Client: My target is a DUF5753 domain-containing protein from Pseudonocardiaceae. The site combines exposed strands with neighbouring helices and loops, and my binder is a 79-residue minibinder.

Target: MAVPGLLQITEYARAASVAAGLPTNELETRVMVRASRREVLTRRSPLRFHALIGEYALRDQIGTSEVMADQLAHLRDMASRENVTIQVVPSLVGWHPGLVGPFILYEFPDSPATVHFEHYSSGAFVVDVVDVQEYRQAIDAIGKLALSPEASAELISRIAEEKESER

Starting binder: MTKITEQDRKDFIDAAATEVESIFGPSNTEEIEKAIEYVKEFVEEAEEKDNPEGAIRTKNGTILRFSSENGELSLFILN

Predicted structure:
Amino acid sequence: MAVPGLLQITEYARAASVAAGLPTNELETRVMVRASRREVLTRRSPLRFHALIGEYALRDQIGTSEVMADQLAHLRDMASRENVTIQVVPSLVGWHPGLVGPFILYEFPDSPATVHFEHYSSGAFVVDVVDVQEYRQAIDAIGKLALSPEASAELISRIAEEKESER
Amino acid sequence: MTKITEQDRKDFIDAAATEVESIFGPSNTEEIEKAIEYVKEFVEEAEEKDNPEGAIRTKNGTILRFSSENGELSLFILN
């Protein structure tokens, strides 16, 4: 698990890309493109972005402790923006999003929801109102277990302090 | 509400591509290309439909959702 790409600082993004096995010849280009894309959150008329981040992603060390501390500080900075909402999902035994399969969902105000499951590796296309409701209920339940944005910012600060003390 | 501009379209696709590339990892180029194509289809739908929503989920449970409300595009991630 990793911090969402739009919220990654450059050194964290580099370390995460190396850990994910990105070929060396593509590394710097990918990192630079990702860094430039962060501006969609900070320029005028910015994109609205809502991230639910598992606590493990904040504790799992990517790069050095210094990089990780800087990454967590950046999350705090971004959380102060009107267009960015960051919530932490606490580490909970027995709860994880692995119970929810791949999908593409299109919703329309006057129509029943439609779910398209893409055939990425295990593959099936499914259109079923019942499956959509169960999937959406699972996502909503995870959202209700998430800390408030304020409590999330406090937890992020505490983890960042832990990382700085590990220098 | 307001019409989706060319810049809004490009920014949203770039933002979603950033998350897709981060989520799938470098060995899944084919999945990345397919996922980005679905994001582009979502943006086309957002010009024609009221409040469309789409989502992509990986094998390890990360969810990237796309929505439009009154012409305003939004990106949600559960990671």

Consultant: Every structure and outcome here is computed, so each verdict reflects a predicted interface rather than an experiment. Each mutant is made from, and compared with, the best so far: the working design.

Client: We are deciding what to keep, so should S22N+E31A+I77V bind worse than the start?

Consultant: No, it is predicted to bind about the same, so the start stays. Binder Asn22 adds hydrogen bonds to target Gln8, Arg34 and the Val3 backbone. Binder Val77 keeps its strand pairing but loses target Ala51, while Ala31 hardly reaches the target. The extra bonds bring no evident net benefit.

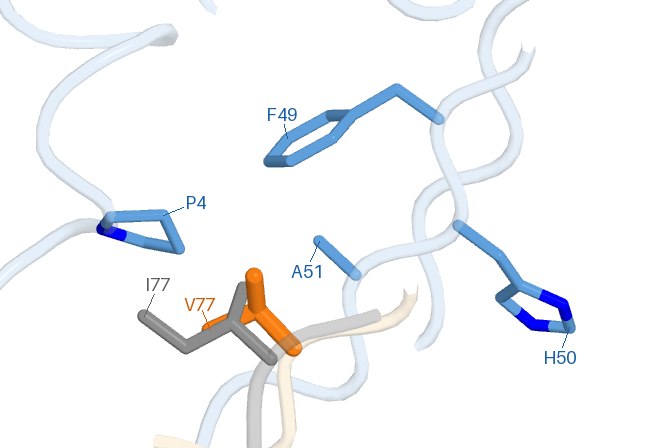
I77V with target Pro4, Phe49, His50 and Ala51; the old side chain is gray, the new orange and the target's residues blue. In every panel, a dashed line is a polar contact in that particular model; some don't hold up in repeat predictions, and the text doesn't count them.

Client: Tell me if A55L+R57V+F76L compromises binding.

Consultant: It doesn't; predicted binding is far stronger, and this becomes the working design. The binder shifts, its Leu55 settling against target Leu105. Binder Val57 keeps the arginine's contacts with target Phe103 and Tyr135, and Leu76 still meets target His50 and Leu52. Aliphatic side chains plausibly suit this largely hydrophobic surface, though no single mutation can take the credit.

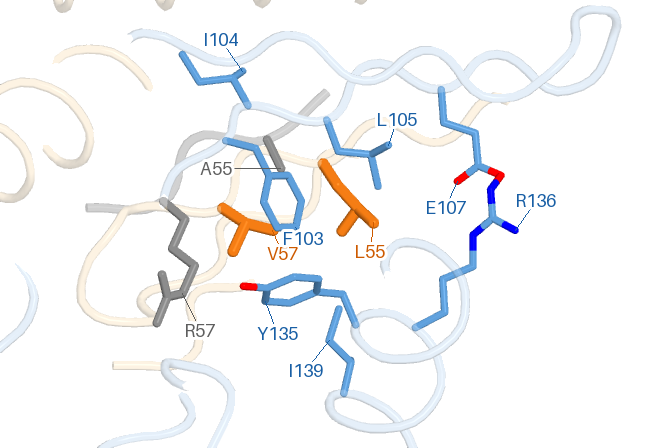
R57V and A55L with target Phe103, Leu105 and Tyr135.

Client: Is binding gained or reduced with T18D+E48K+P52I?

Consultant: Greatly reduced, in the prediction. Binder Asp18 forms a salt bridge with target Arg34 but gives up threonine's packing against target Gly5 and Leu6, possibly a poor exchange. Binder Ile52 meets target Pro109, while Lys48 finds no lasting partner on the target.

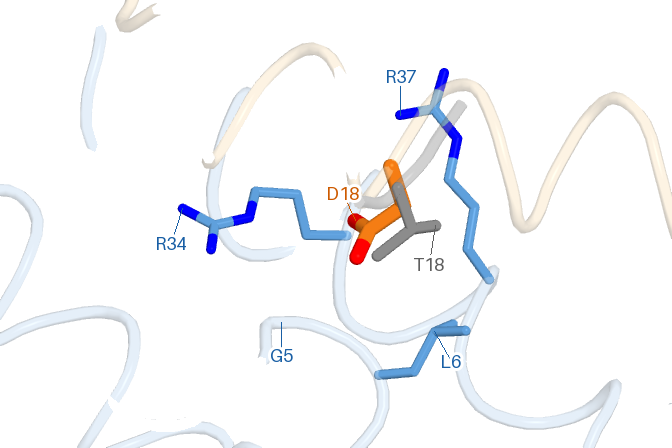
T18D with target Gly5, Leu6, Arg34 and Arg37.

Client: Does Y38M+G61R+L75Y compromise binding relative to the working design?

Consultant: Yes, severely: no reliable complex is predicted. Binder Tyr38 previously lay against target Tyr106, Leu75 against target Phe49, and Gly61 near target Pro97. Losing one ring or adding bulk at the other positions could be responsible.

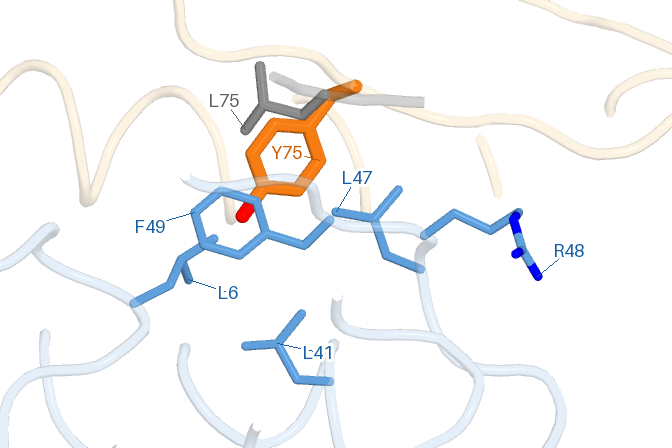
L75Y, overlaid on the earlier pose, with target Leu47, Arg48 and Phe49.

Client: Should I expect I77M+L78V+N79H to bind worse?

Consultant: Yes, it should bind far worse. Yet the binder's last strand keeps its backbone hydrogen bonds to target His50, Leu52 and Gly54. Binder Met77 loses target Ala51, His79 loses a hydrogen bond to target Ala2, and Val78 adds target Trp95. These small differences hardly explain the drop.

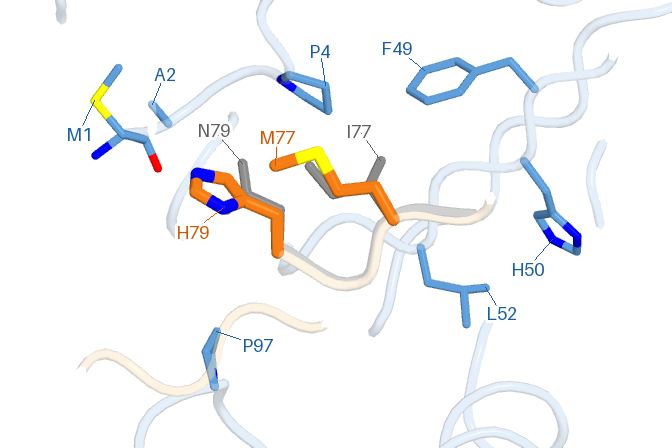
N79H and I77M with target Ala2, Pro4, Phe49 and Leu52.

Client: Tell me whether E19S+T62M+I77V weakens binding.

Consultant: Yes, predicted binding is badly compromised, with no dependable placement. Binder Glu19 hydrogen-bonds to the backbone of target Gly5 and Leu6, and serine is probably too short to substitute. I77V appeared in a neutral mutant, so suspicion falls more on E19S or T62M.

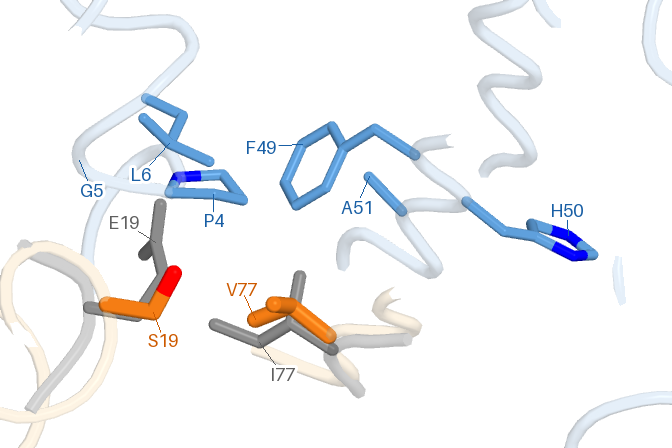
I77V and E19S with target Pro4, Gly5, Leu6 and Phe49.

Client: Is binding gained or reduced with A15E+L55S+V57K?

Consultant: Sharply reduced, by prediction, and the binder's position is uncertain. The replaced residues touched target Leu6, Leu105, Phe103 and Tyr135. Charged or polar groups there probably pay for shedding water without finding good partners.

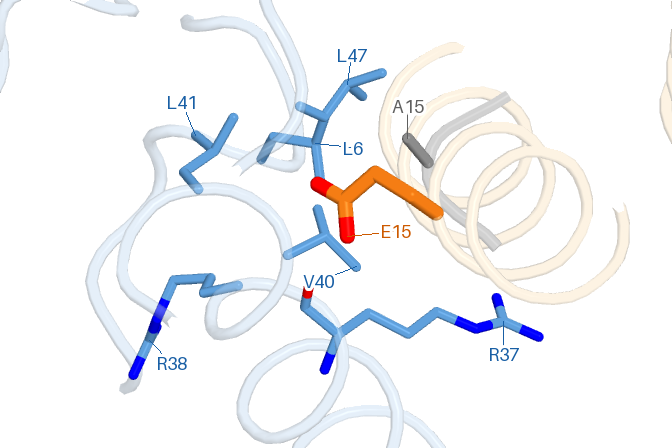
A15E, overlaid on the earlier pose, with target Leu6, Val40 and Leu47.

Client: Does D11R+Y38Q+E45Y compromise binding?

Consultant: Yes, it is modelled as far worse, without a trustworthy pose. Binder Asp11 forms a salt bridge with target Arg43, so arginine could turn attraction into repulsion. The other mutations replace side chains resting on target Tyr106 and Phe108.

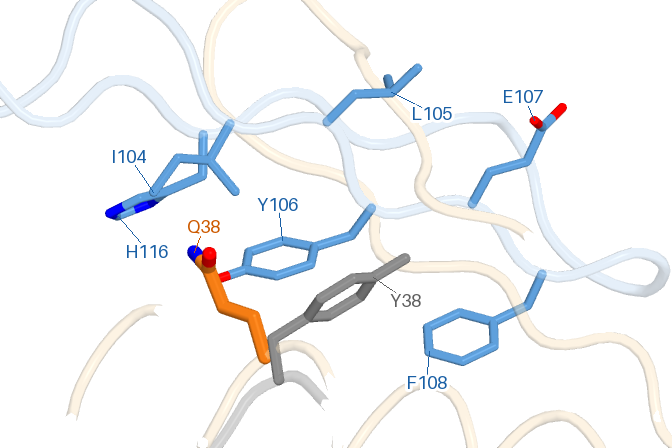
Y38Q, overlaid on the earlier pose, with target Tyr106, Glu107 and Phe108.

Client: Should D11S+F42L+L75M bind worse than the working design?

Consultant: Yes, far worse is expected, again with no convincing complex. Serine removes the charge facing target Arg43, and methionine replaces the branched leucine against target Phe49. Binder Phe42 only grazed target Phe108, though it might support the binder's own fold.

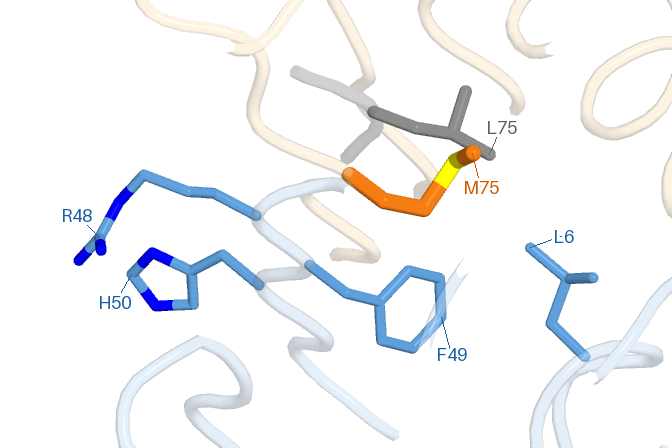
L75M with target Leu6, Arg48, Phe49 and His50.

Client: Tell me if A15G+A35G+T58A compromises binding.

Consultant: It doesn't; it strengthens predicted binding, and all three mutations carry forward. Binder Gly15 only brushes target Leu6, where alanine packed. Binder Gly35 has no stable contact, and Ala58, like threonine, just skims target Phe103. The contacts do not explain this gain.

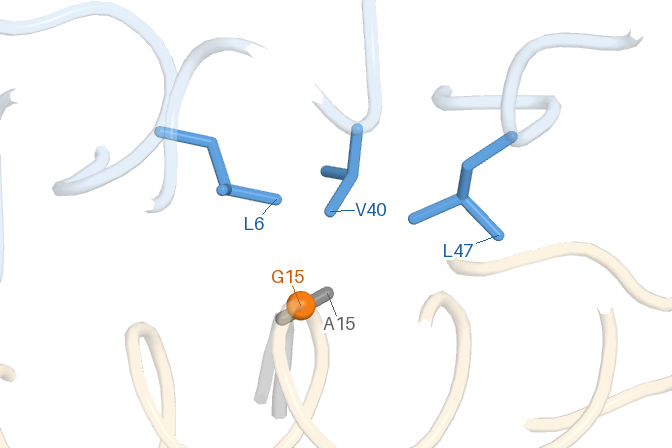
A15G with target Leu6, Val40 and Leu47.

Client: Is binding gained or reduced with Q7K+E53Q+L75I?

Consultant: Reduced, as modelled. Binder Lys7 adds hydrogen bonds to the backbone of target Arg44 and Ser45, and Ile75 adds target Leu47. However, binder position 53 trades its salt bridge with target Arg136 for a backbone bond to target Glu107. The lost charge pair may outweigh the additions.

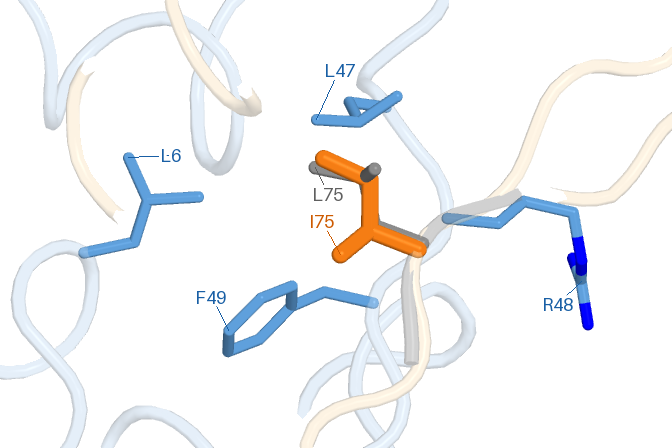
L75I with target Leu6, Leu47, Arg48 and Phe49.

Client: Does Y38L+L55A+L76Y compromise binding relative to the working design?

Consultant: Yes, the predicted loss is large. Binder Leu38 meets target Val126 instead of Phe108, and Ala55 touches target Val132. Binder Tyr76 keeps target His50 but loses Leu52 and Ile139, suggesting that a large, polar-tipped ring fits this hydrophobic patch poorly.

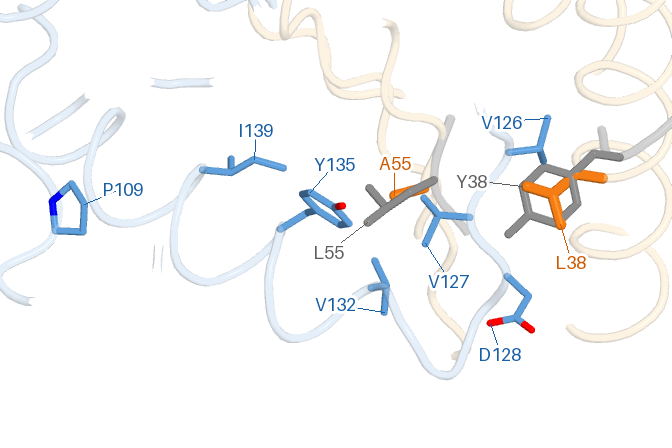
L55A and Y38L with target Val126, Val132, Tyr135 and Ile139.

Client: Would you expect Y38F+A58G+I77V to bind worse?

Consultant: No, it should bind better, and it becomes the working design. Binder Phe38 contacts target Tyr106 as well as Phe108, perhaps seating better without the hydroxyl. Binder Val77 retains target Pro4 and Phe49, Gly58 remains marginal, and the unchanged Leu78 gains target Trp95. Credit belongs to the combination.

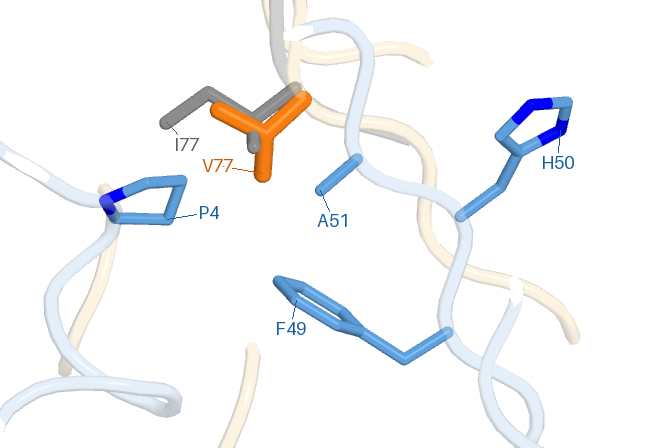
I77V with target Pro4, Phe49, His50 and Ala51.

Client: Tell me if D11F+E19W+L78V compromises binding.

Consultant: Yes, computed binding falls steeply, leaving no credible pose. The aromatic replacements cannot reproduce the salt bridge to target Arg43 or accept backbone hydrogen bonds from target Gly5 and Leu6 as glutamate can. Valine also shortens a side chain nestled among target Leu52, Trp95, Ile139 and Ile142.

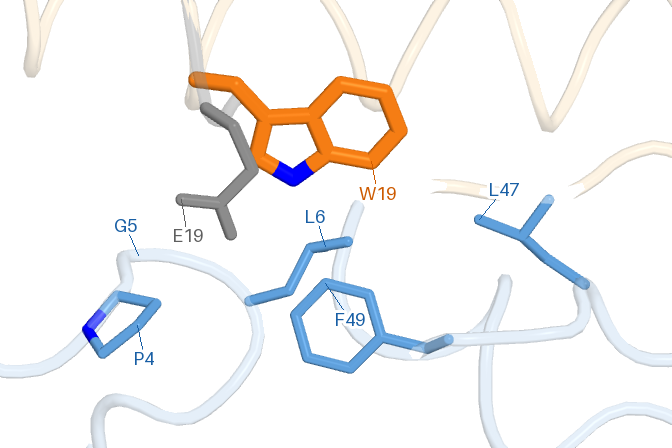
E19W with target Pro4, Gly5, Leu6 and Phe49.

Client: Is binding gained or reduced with F38M+T62M+E72R?

Consultant: Reduced, according to the prediction. Neither methionine holds a contact, so binder position 38 loses target Tyr106 and Phe108. Binder Arg72 puts a positive charge beside target Arg48, where glutamate made a salt bridge. Either change could hurt.

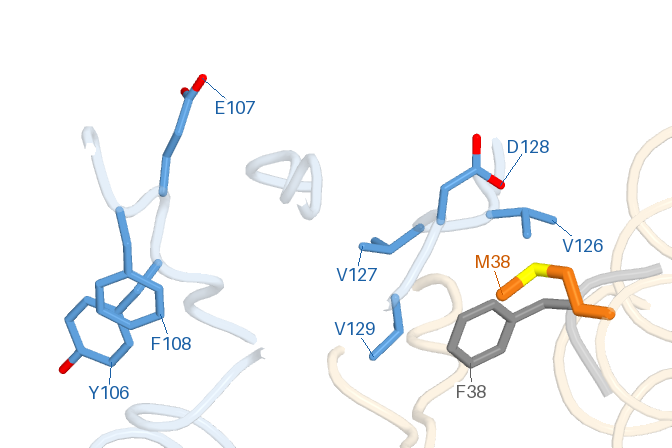
F38M with target Tyr106, Phe108 and Val126.

Client: Does A17D+S22W+L75V compromise binding?

Consultant: Yes, it is predicted to be far worse, with no settled placement. Binder Ser22 hydrogen-bonds to target Arg34, and tryptophan may be too large there. Binder Val75 has less reach toward target Phe49, while the effect of aspartate near target Arg37 is unclear.

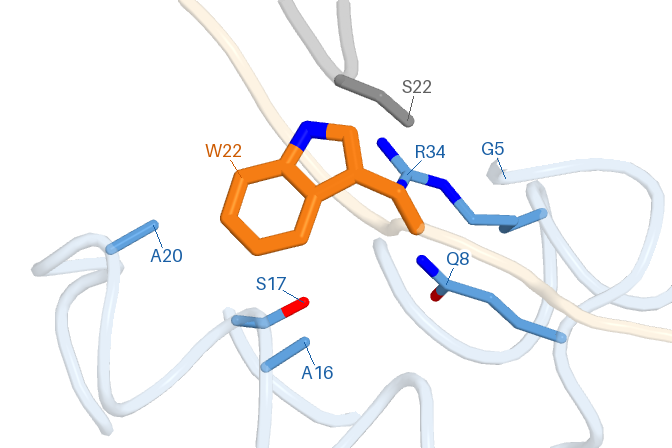
S22W, overlaid on the earlier pose, with target Gly5, Gln8 and Arg34.

Client: Should T18L+S22Y+L76N bind worse than the working design?

Consultant: Yes, far worse in the model. Binder Leu18 adds packing against target Arg34 and Arg37, but Tyr22 swaps the hydrogen bond to target Arg34 for contact with target Ala2. Binder Asn76 hydrogen-bonds to target His50 while losing target Leu52, probably sacrificing useful hydrophobic packing.

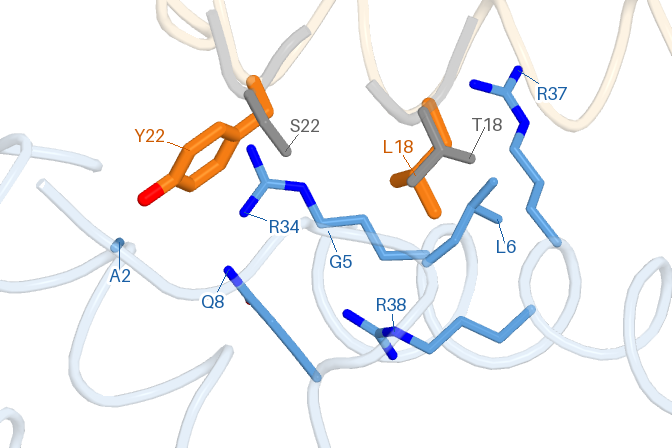
T18L and S22Y with target Ala2, Leu6, Arg34 and Arg37.

Client: Tell me if P26V+R65W+V77M compromises binding.

Consultant: Yes, predicted binding is weaker. Binder Trp65 spreads over target Tyr135, Arg136 and Ile139 but forfeits the salt bridge to target Asp140, a plausible cause. Binder Val26 and Met77 keep their predecessors' contacts.

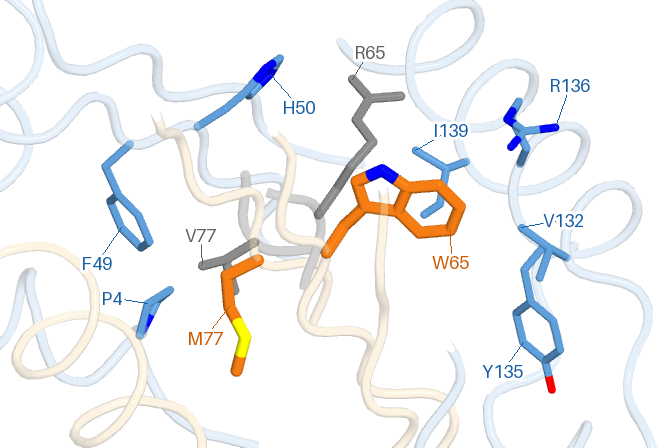
V77M and R65W with target Pro4, Phe49, Tyr135, Arg136 and Ile139.

Client: Which design comes out best overall?

Consultant: The one carrying A15G+A35G+Y38F+A55L+R57V+T58G+F76L+I77V. It is predicted to bind far better than the start, with a confidently modelled interface.

Final binder: MTKITEQDRKDFIDGAATEVESIFGPSNTEEIEKGIEFVKEFVEEAEEKDNPEGLIVGKNGTILRFSSENGELSLLVLN

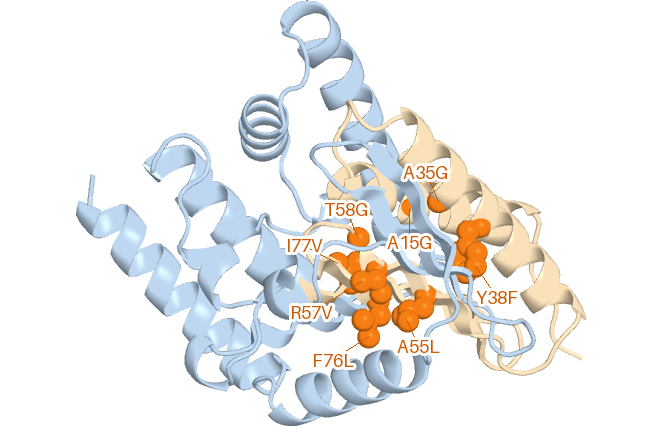
The final complex, with the target pale blue, the binder pale orange and side chains that differ from the start as orange spheres.

Client: What does this target want from a binder?

Consultant: The predictions favor a binder strand, positions 75 to 79, whose backbone pairs with target Arg48, His50, Leu52 and Gly54. Along it they favor Leu75, Leu76, Val77 or Ile77, Leu78 and Asn79. Nearby, they favor aliphatic binder residues at 55 and 57, the latter against target Phe103 and Tyr135, and phenylalanine at 38 against target Tyr106 and Phe108.

Around that core, they favor keeping binder Glu19 on the backbone of target Gly5 and Leu6, a tiny residue at binder position 15, and a small polar one at 22. Charges are best matched: binder Asp11, Glu53 and Glu72 to target Arg43, Arg136 and Arg48, and binder Arg65 to target Asp140.

They disfavor removing or reversing those charges, polar replacements at binder positions 55, 57 and 76, large rings at 19 and 22, and methionine at 38 or 77. Because the mutations come in groups, each preference is an inference, and extra contacts alone do not ensure better predicted binding.